Biochemist: The site on this CheW-like domain-containing protein from Hahella mixes greasy side chains, arginines and an exposed strand edge. How does a minibinder cover the hydrocarbon while satisfying the polar groups?

The target sequence: MIGEKSSLTAYYSLVVAGRTLYLPASDILYLAGKEEVLDIEHIPCIRFNGELYPVYGFREGFIPQPGLQGGDSRAALICSPESGAEPALALSCRAIYKLRANHRPRRLPDFMVGSSPIEGVLRHNTGWECYTSAHQLIEYFEKALRYELPQFQFQNVRLVS

The starting binder: GKSVDLGGLSSDLQNIVFLFYQTIMGKKGKPLKLEEAREKLDELVKLMKDFKAEEKKLDDGSKELIYKFPKADFTVKFNDKDEFEELEVRVK

Co-folded model of the target and the binder:
Amino acid sequence: MIGEKSSLTAYYSLVVAGRTLYLPASDILYLAGKEEVLDIEHIPCIRFNGELYPVYGFREGFIPQPGLQGGDSRAALICSPESGAEPALALSCRAIYKLRANHRPRRLPDFMVGSSPIEGVLRHNTGWECYTSAHQLIEYFEKALRYELPQFQFQNVRLVS
Amino acid sequence: GKSVDLGGLSSDLQNIVFLFYQTIMGKKGKPLKLEEAREKLDELVKLMKDFKAEEKKLDDGSKELIYKFPKADFTVKFNDKDEFEELEVRVK
């Protein structure tokens, strides 16, 4: 049986805004370590191929903010590999794991897409993880900066143990 | 009902809480009423598991949609006017 070997896909798992997001490994151009995040006139940046990319992050509710977020020390340079035009996003993050999986992501229902950077869910072992792509993440980021999107502050949520 | 710190939950539970809340709040900035919330939450949950809400009607006319996941039960509570009141997450 030949087909199953060809179905493995590499992903990175990033902790962004306190949540784990999975992205295709091909959507990450560069993973900057702690020592590679530069402070240029008080603006955290990464350098890749001679260009400087200001780091942006997401605070709770996936609201874009400049700079490293929530004690993050790393950044991922994200770009669609099929985009000839750009853009790229240097995204504040921590806890980066590379893994391979033979499950394909399942896209969220249409009524959910666009309200957050999440594009779908990915089965991992016996659980489900949030998935996104460079295209969806960058599109959400640009829209969130251009428009005042609703904040998802968790109100009327109660935890019981 | 004020904001709650979700940091004590596992990452997968935090993701499910976020997806449920995003669904309940919809695109219009007002929480969905019971009927539409049930439809959309069932669609979301079917993507992850093949089951639907258990519905519970209480003596005071309030209603609950209960989604039972292995690590926690998610109960979406509505008043007697089918308006959203609370998302309860009961960790097992």
């Amino acid at each position: 049986m030949i087909g199953e070997k060809s179905s493995l896909t590499a992903y990175y798992s990033l902790v962004v805004a306190g949540r784990t997001l999975y992205l295709p490994a091909s959507d990450i151009l560069y993973l900057a370590g702690k020592e590679e995040v530069l402070d240029i006139e008080h603006i955290p940046c990464i350098r890749f191929n001679g260009e400087l990319y200001p780091v942006y992050g997401f605070r709770e509710g996936f609201i874009p903010q400049p700079g490293l977020q929530g004690g993050d020390s790393r950044a991922a340079l994200i770009c669609s590999p099929e985009s000839g035009a750009e853009p790229a996003l240097a995204l504040s993050c921590r806890a980066i794991y590379k893994l391979r999986a033979n499950h394909r992501p399942r896209r969220l229902p249409d009524f959910m897409v666009g309200s957050s950077p999440i594009e779908g869910v990915l089965r991992h072992n016996t659980g489900w993880e949030c998935y996104t792509s460079a295209h969806q993440l960058i599109e959400y980021f640009e829209k969130a900066l251009r428009y005042e999107l609703p904040q998802f502050q968790f109100q009327n949520v109660r935890l019981v143990s | 009902g004020k904001s709650v710190d979700l940091g004590g939950l596992s990452s997968d539970l935090q993701n499910i809480v976020f997806l449920f809340y995003q669904t309940i709040m919809g695109k219009k900035g007002k929480p969905l009423k019971l009927e539409e919330a049930r439809e959309k939450l069932d669609e979301l949950v079917k993507l992850m598991k093949d089951f639907k809400a258990e519905e519970k009607k209480l003596d005071d006319g309030s209603k609950e949609l209960i989604y039972k996941f292995p690590k926690a039960d998610f109960t979406v509570k509505f008043n007697d006017k089918d308006e959203f009141e609370e998302l309860e997450v009961r960790v097992k």

Structural biologist: It lays its first two helices against the target's hydrophobic residues and pairs its fourth strand with target Asn156 to Val160. All structures and binding effects here are computed, not measured.

Biochemist: The first step is p.Ser11Asp + p.Glu86Gln. Binder Ser11 grazes target Glu129, while Glu86 forms a salt bridge with target Arg158.

Structural biologist: Predicted affinity falls sharply, and no reliable pose emerges. Losing the bridge or placing an acid near the target's glutamate could be responsible. The start remains the working design.

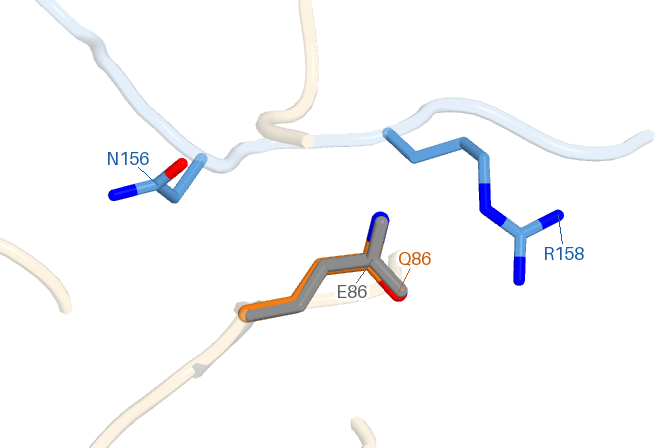
Binder p.Glu86Gln, overlaid on the earlier pose near target Asn156 and Arg158, with the old side chain gray, the new one orange and target residues blue. Here and below, any dashes link polar atoms that lie close in one sampled model; the text goes by what most predictions agree on, which may be fewer bonds.

Biochemist: What about p.Val4Met + p.Tyr21Trp? Val4 touches target Val157 and Leu159; Tyr21 lies along target Phe152 to Gln155 and Val157, hydrogen bonding to the backbone.

Structural biologist: The pair is predicted to be neutral and is not kept. Met4 adds target Phe154, while Trp21 loses the hydrogen bonds and some packing, so gain and loss may cancel.

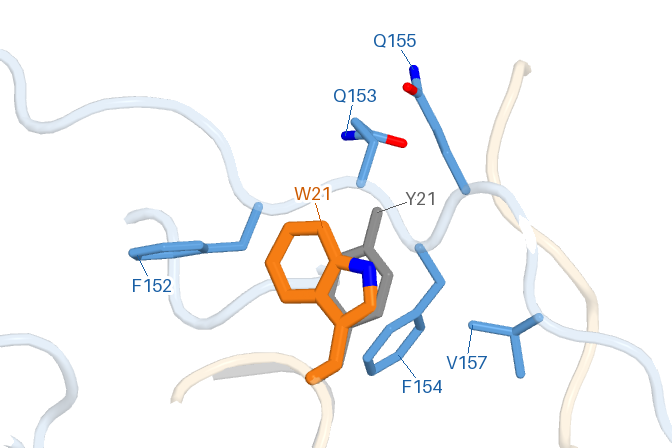
Binder p.Tyr21Trp beside target Phe152 to Gln155 and Val157.

Biochemist: And p.Asp12Glu + p.Met48Phe? Asp12 brushes target Trp128, which Met48 contacts through both packing and a backbone hydrogen bond.

Structural biologist: This is computed to be favorable and becomes the working design. The longer Glu12 reaches the backbone of target Trp128, and Phe48 rests against that tryptophan and target Val121. Enclosing the indole better may explain the gain, though neither substitution is isolated.

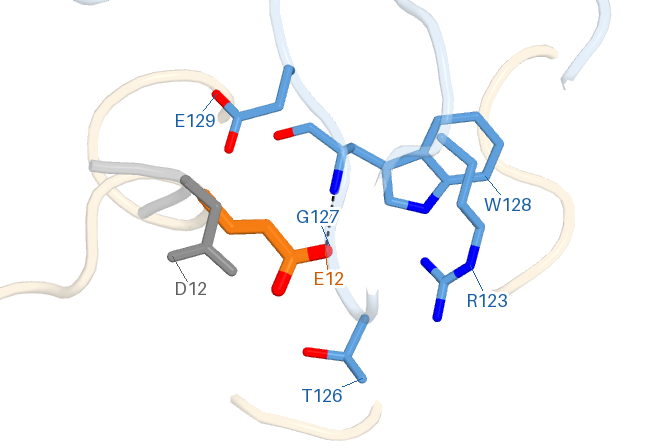
Binder p.Asp12Glu near target Gly127, Trp128 and Glu129.

Biochemist: Next is p.Gln22Lys + p.Val89Ile. Gln22 touches target Met112 and Phe152; Val89 pairs with the target strand and contacts its Leu159.

Structural biologist: Predicted affinity rises, so both carry forward. Lys22 shifts to target Ser115, and Ile89 keeps the same partners. Its extra carbon may fill space beside the leucine, but the contacts offer no clear explanation.

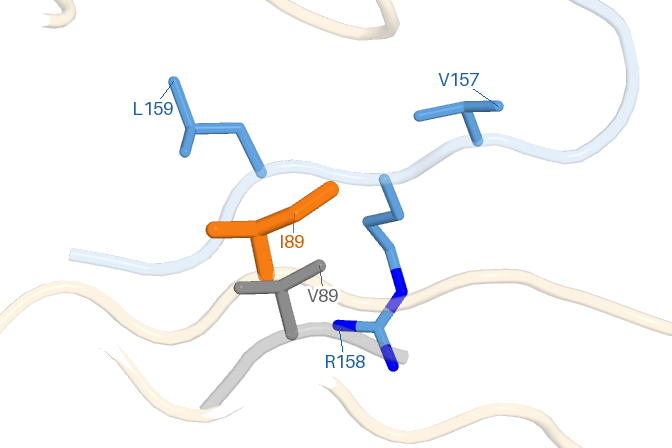
Binder p.Val89Ile against target Val157, Arg158 and Leu159.

Biochemist: How does p.Phe18Met + p.Phe48Met fare? Phe18 nestles among target residues including Phe62, Ile118 and Phe152, and Phe48 meets target Val121 and Trp128.

Structural biologist: It is predicted to be strongly deleterious, with no dependable pose. The start accommodated Met48, so suspicion falls on losing the ring at binder position 18.

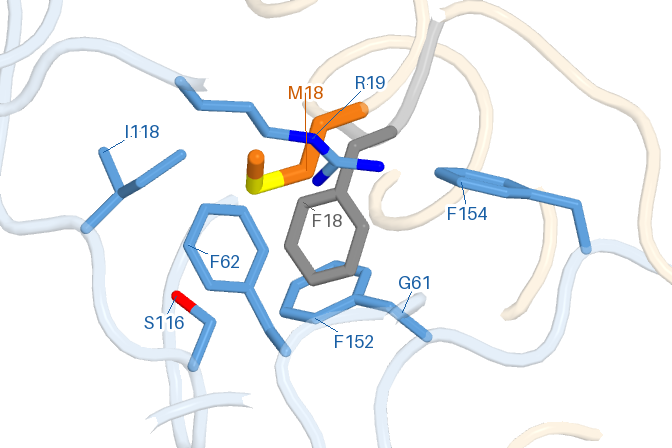
Binder p.Phe18Met among target Arg19, Phe62, Ile118 and Phe152.

Biochemist: Consider p.Leu19Trp + p.Leu87Thr. Leu19 touches target Leu108; Leu87 pairs with the target strand, its side chain against target Val157.

Structural biologist: Predicted affinity falls steeply, and the binder's placement becomes uncertain. Tryptophan may be too bulky, or threonine too small and polar.

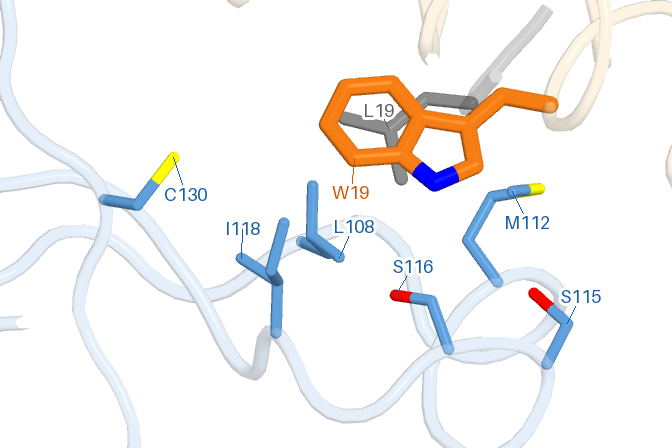
Binder p.Leu19Trp near target Leu108, Met112 and Ile118.

Biochemist: And p.Leu9Pro + p.Phe48Leu? Leu9 leans on target Leu159, Phe48 on target Val121 and Trp128.

Structural biologist: That is computed to be unfavorable. Pro9 has no stable target contact, while Leu48 retains both partners. The lost leucine contact or poorer coverage of the indole could account for it.

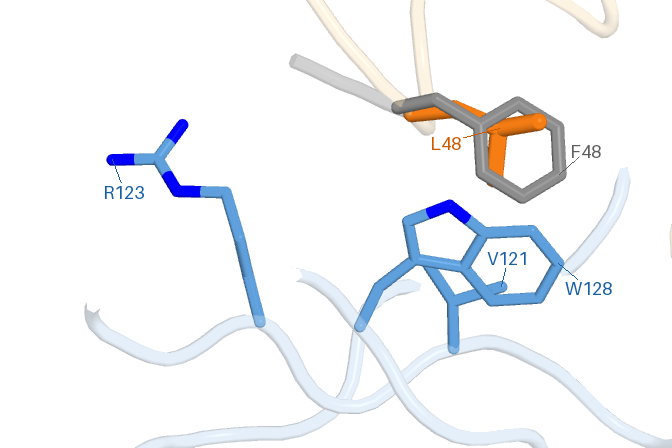
Binder p.Phe48Leu beside target Val121, Arg123 and Trp128.

Biochemist: What happens with p.Asn15Leu + p.Leu47Asp? Asn15 hydrogen bonds to the backbone of target Thr20 and touches target Cys130; Leu47 contacts target Arg106 to Leu108 and Val121.

Structural biologist: Predicted affinity falls a long way, leaving no trustworthy pose. Leucine cannot make that side-chain hydrogen bond, and aspartate probably suits the greasy patch poorly, despite the nearby arginines.

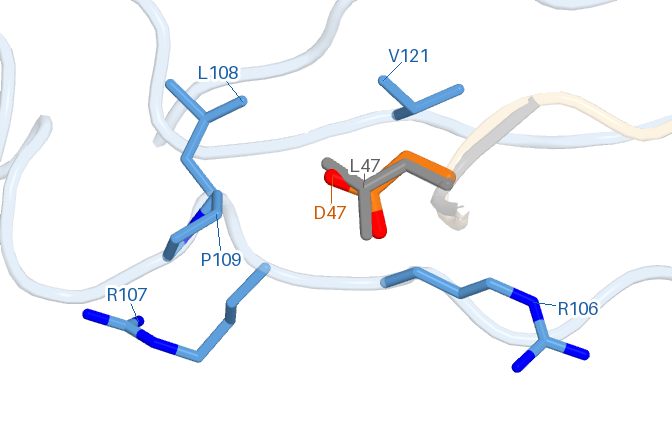
Binder p.Leu47Asp, overlaid on the earlier pose near target Arg106, Leu108 and Val121.

Biochemist: Now p.Gly8Lys + p.Leu19Phe. Gly8 has no steady partner, and Leu19 touches target Leu108.

Structural biologist: The pair is predicted to be beneficial and joins the working design. Lys8 also lacks a steady partner, but Phe19 spans target Leu108, Met112, Ile118, Val121 and Trp128. That makes it the likelier contributor, apparently filling a hydrophobic hollow that leucine underfills.

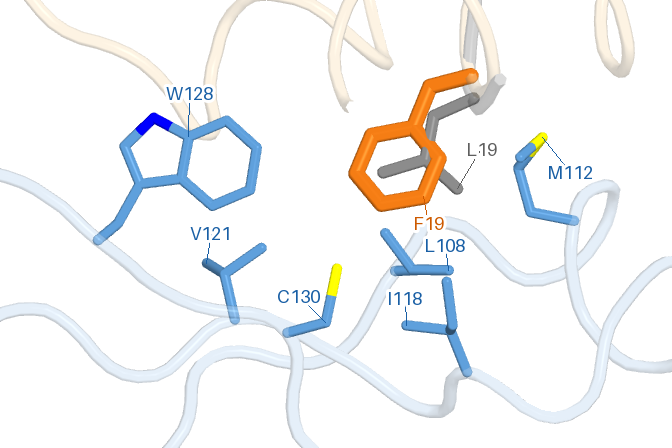
Binder p.Leu19Phe among target Leu108, Met112, Ile118, Val121 and Trp128.

Biochemist: What of p.Phe84Ser + p.Leu87Asp? Phe84 rests on target Asn156, Leu87 on target Val157.

Structural biologist: It is computed to be highly unfavorable, without a credible pose. Both substitutions strip hydrophobic surface from the strand junction, and burying aspartate against valine would probably be costly.

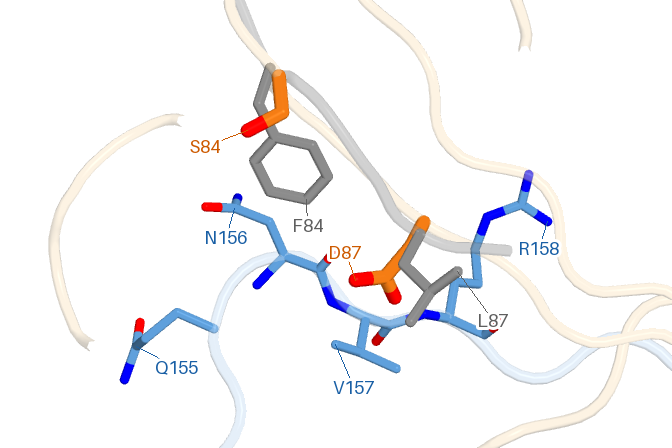
Binder p.Leu87Asp and p.Phe84Ser, overlaid on the earlier pose near target Gln155 to Arg158.

Biochemist: And p.Gly1Ser + p.Leu87Trp? Gly1 skims target Gln153, while Leu87 sits against target Val157.

Structural biologist: Predicted affinity falls markedly. Ser1 makes no lasting contact. Trp87 preserves the strand pairing and valine contact, but binder Tyr21 loses its hydrogen bond to target Gln155, suggesting that the indole crowds this corner.

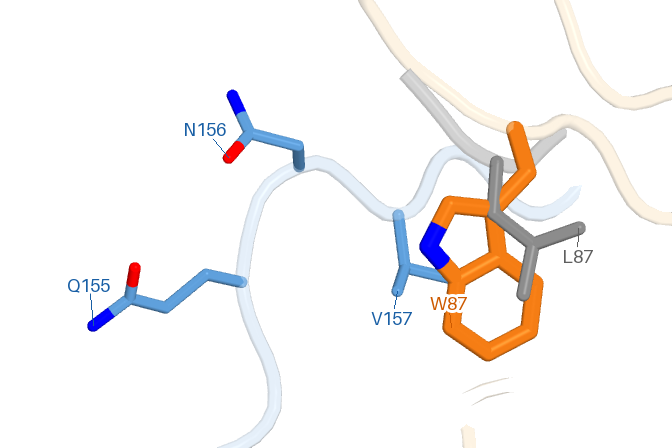
Binder p.Leu87Trp beside target Gln155, Asn156 and Val157.

Biochemist: Then p.Gln14Asn + p.Val17Ile. Gln14 just reaches target Arg19, and Val17 contacts target Phe154.

Structural biologist: Conservative as they look, together they are predicted to be severely deleterious. Both residues keep their partners, so the contacts do not explain it.

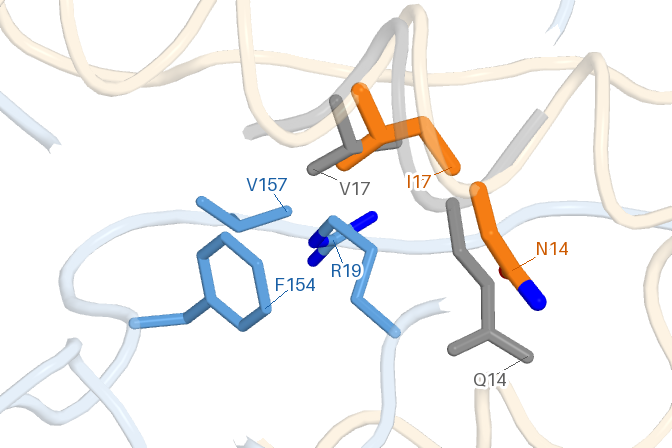
Binder p.Val17Ile and p.Gln14Asn near target Arg19, Phe154 and Val157.

Biochemist: How about p.Phe19Val + p.Ile89Val? Phe19 occupies the hollow between target Leu108 and Trp128; Ile89 lies against target Leu159.

Structural biologist: The fall in predicted affinity is large, and no pose is convincing. Earlier designs accommodated Val89, so an underfilled hollow at binder position 19 seems the main cause.

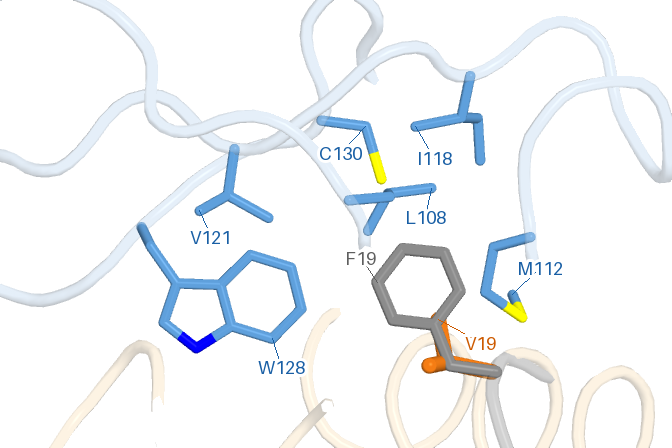
Binder p.Phe19Val, overlaid on the earlier pose among target Leu108, Met112, Ile118, Val121 and Trp128.

Biochemist: And p.Glu85Ile + p.Leu87Ile? Glu85 grazes target Asn156, and Leu87 meets target Val157.

Structural biologist: Predicted affinity falls, although those contacts and the strand pairing persist. Perhaps leucine's shape matters as well as its greasiness, but Ile85 could equally be responsible.

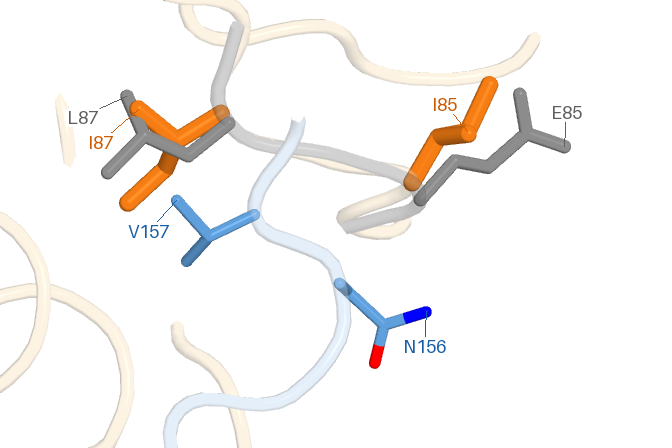
Binder p.Leu87Ile and p.Glu85Ile beside target Asn156 and Val157.

Biochemist: Take p.Glu12Gln + p.Gln14Thr. Glu12 hydrogen bonds to target Trp128, while Gln14 brushes target Arg19.

Structural biologist: This is computed to be very unfavorable, and the pose is unresolved. Glutamine may be a weaker acceptor for the tryptophan. However, both steps that shorten binder Gln14 fare badly, so it may matter more than its faint contact suggests.

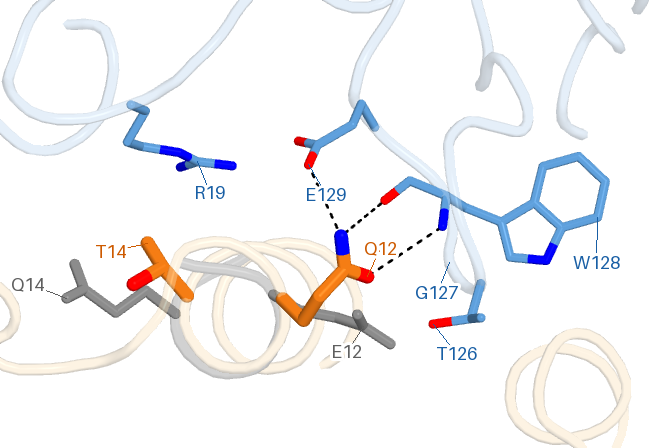
Binder p.Glu12Gln and p.Gln14Thr near target Arg19, Trp128 and Glu129.

Biochemist: What about p.Leu44Phe + p.Ile89Tyr? Leu44 lightly touches target Pro109 and Phe111, and Ile89 contacts target Leu159.

Structural biologist: The combination is predicted to be heavily deleterious, with no reliable placement. Either ring might overcrowd the interface or the binder's own core.

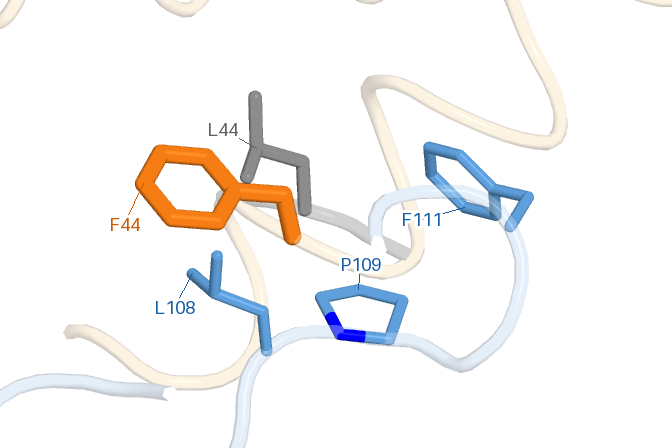
Binder p.Leu44Phe, overlaid on the earlier pose near target Leu108, Pro109 and Phe111.

Biochemist: And p.Glu86Gln + p.Ile89Val? Glu86 forms its salt bridge with target Arg158, and Ile89 touches target Leu159.

Structural biologist: Predicted affinity falls. Gln86 still touches the arginine but loses the bridge, while Val89 keeps its partners. Lost charge pairing is a plausible cause, possibly alongside looser packing.

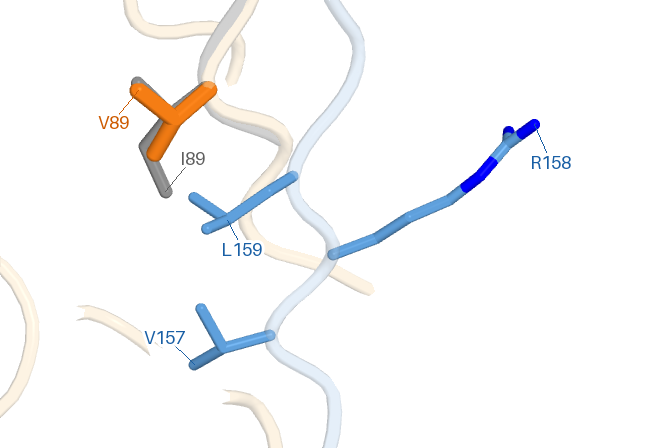
Binder p.Ile89Val against target Val157, Arg158 and Leu159.

Biochemist: Which design comes out best?

Structural biologist: The one carrying p.Gly8Lys + p.Asp12Glu + p.Leu19Phe + p.Gln22Lys + p.Met48Phe + p.Val89Ile. Its predicted affinity is far above the start's, and its interface is confidently modelled.

Its sequence: GKSVDLGKLSSELQNIVFFFYKTIMGKKGKPLKLEEAREKLDELVKLFKDFKAEEKKLDDGSKELIYKFPKADFTVKFNDKDEFEELEIRVK

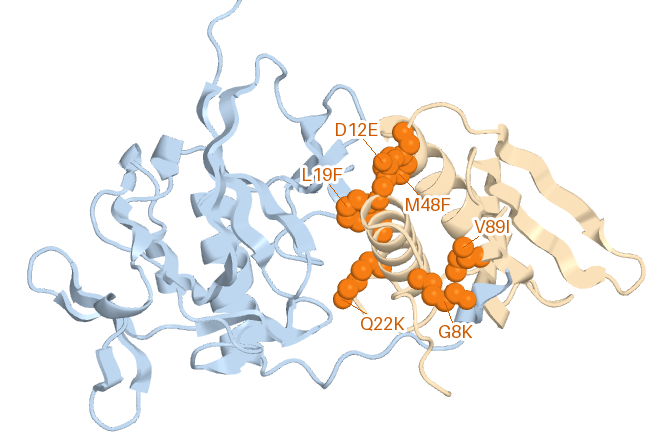
The whole final complex, with the target pale blue, the binder pale orange and side chains differing from the start as orange spheres.

Biochemist: So what does this target want?

Structural biologist: Since the substitutions come in pairs, individual preferences are inferences. The predictions favor phenylalanine at binder positions 18 and 19, filling the hydrophobic surface around target Ile118. They favor binder Phe48 and Glu12 around target Trp128, leucine at binder position 47 against target Leu108, and binder Tyr21 hydrogen bonding to the target backbone.

Along the paired strand, they favor binder Leu87 against target Val157, Ile89 against target Leu159, and Glu86 opposite target Arg158. They argue against acids at binder positions 47 and 87, large rings at 87 and 89, and valine or tryptophan at 19, and they suggest leaving binder Gln14 and Val17 alone.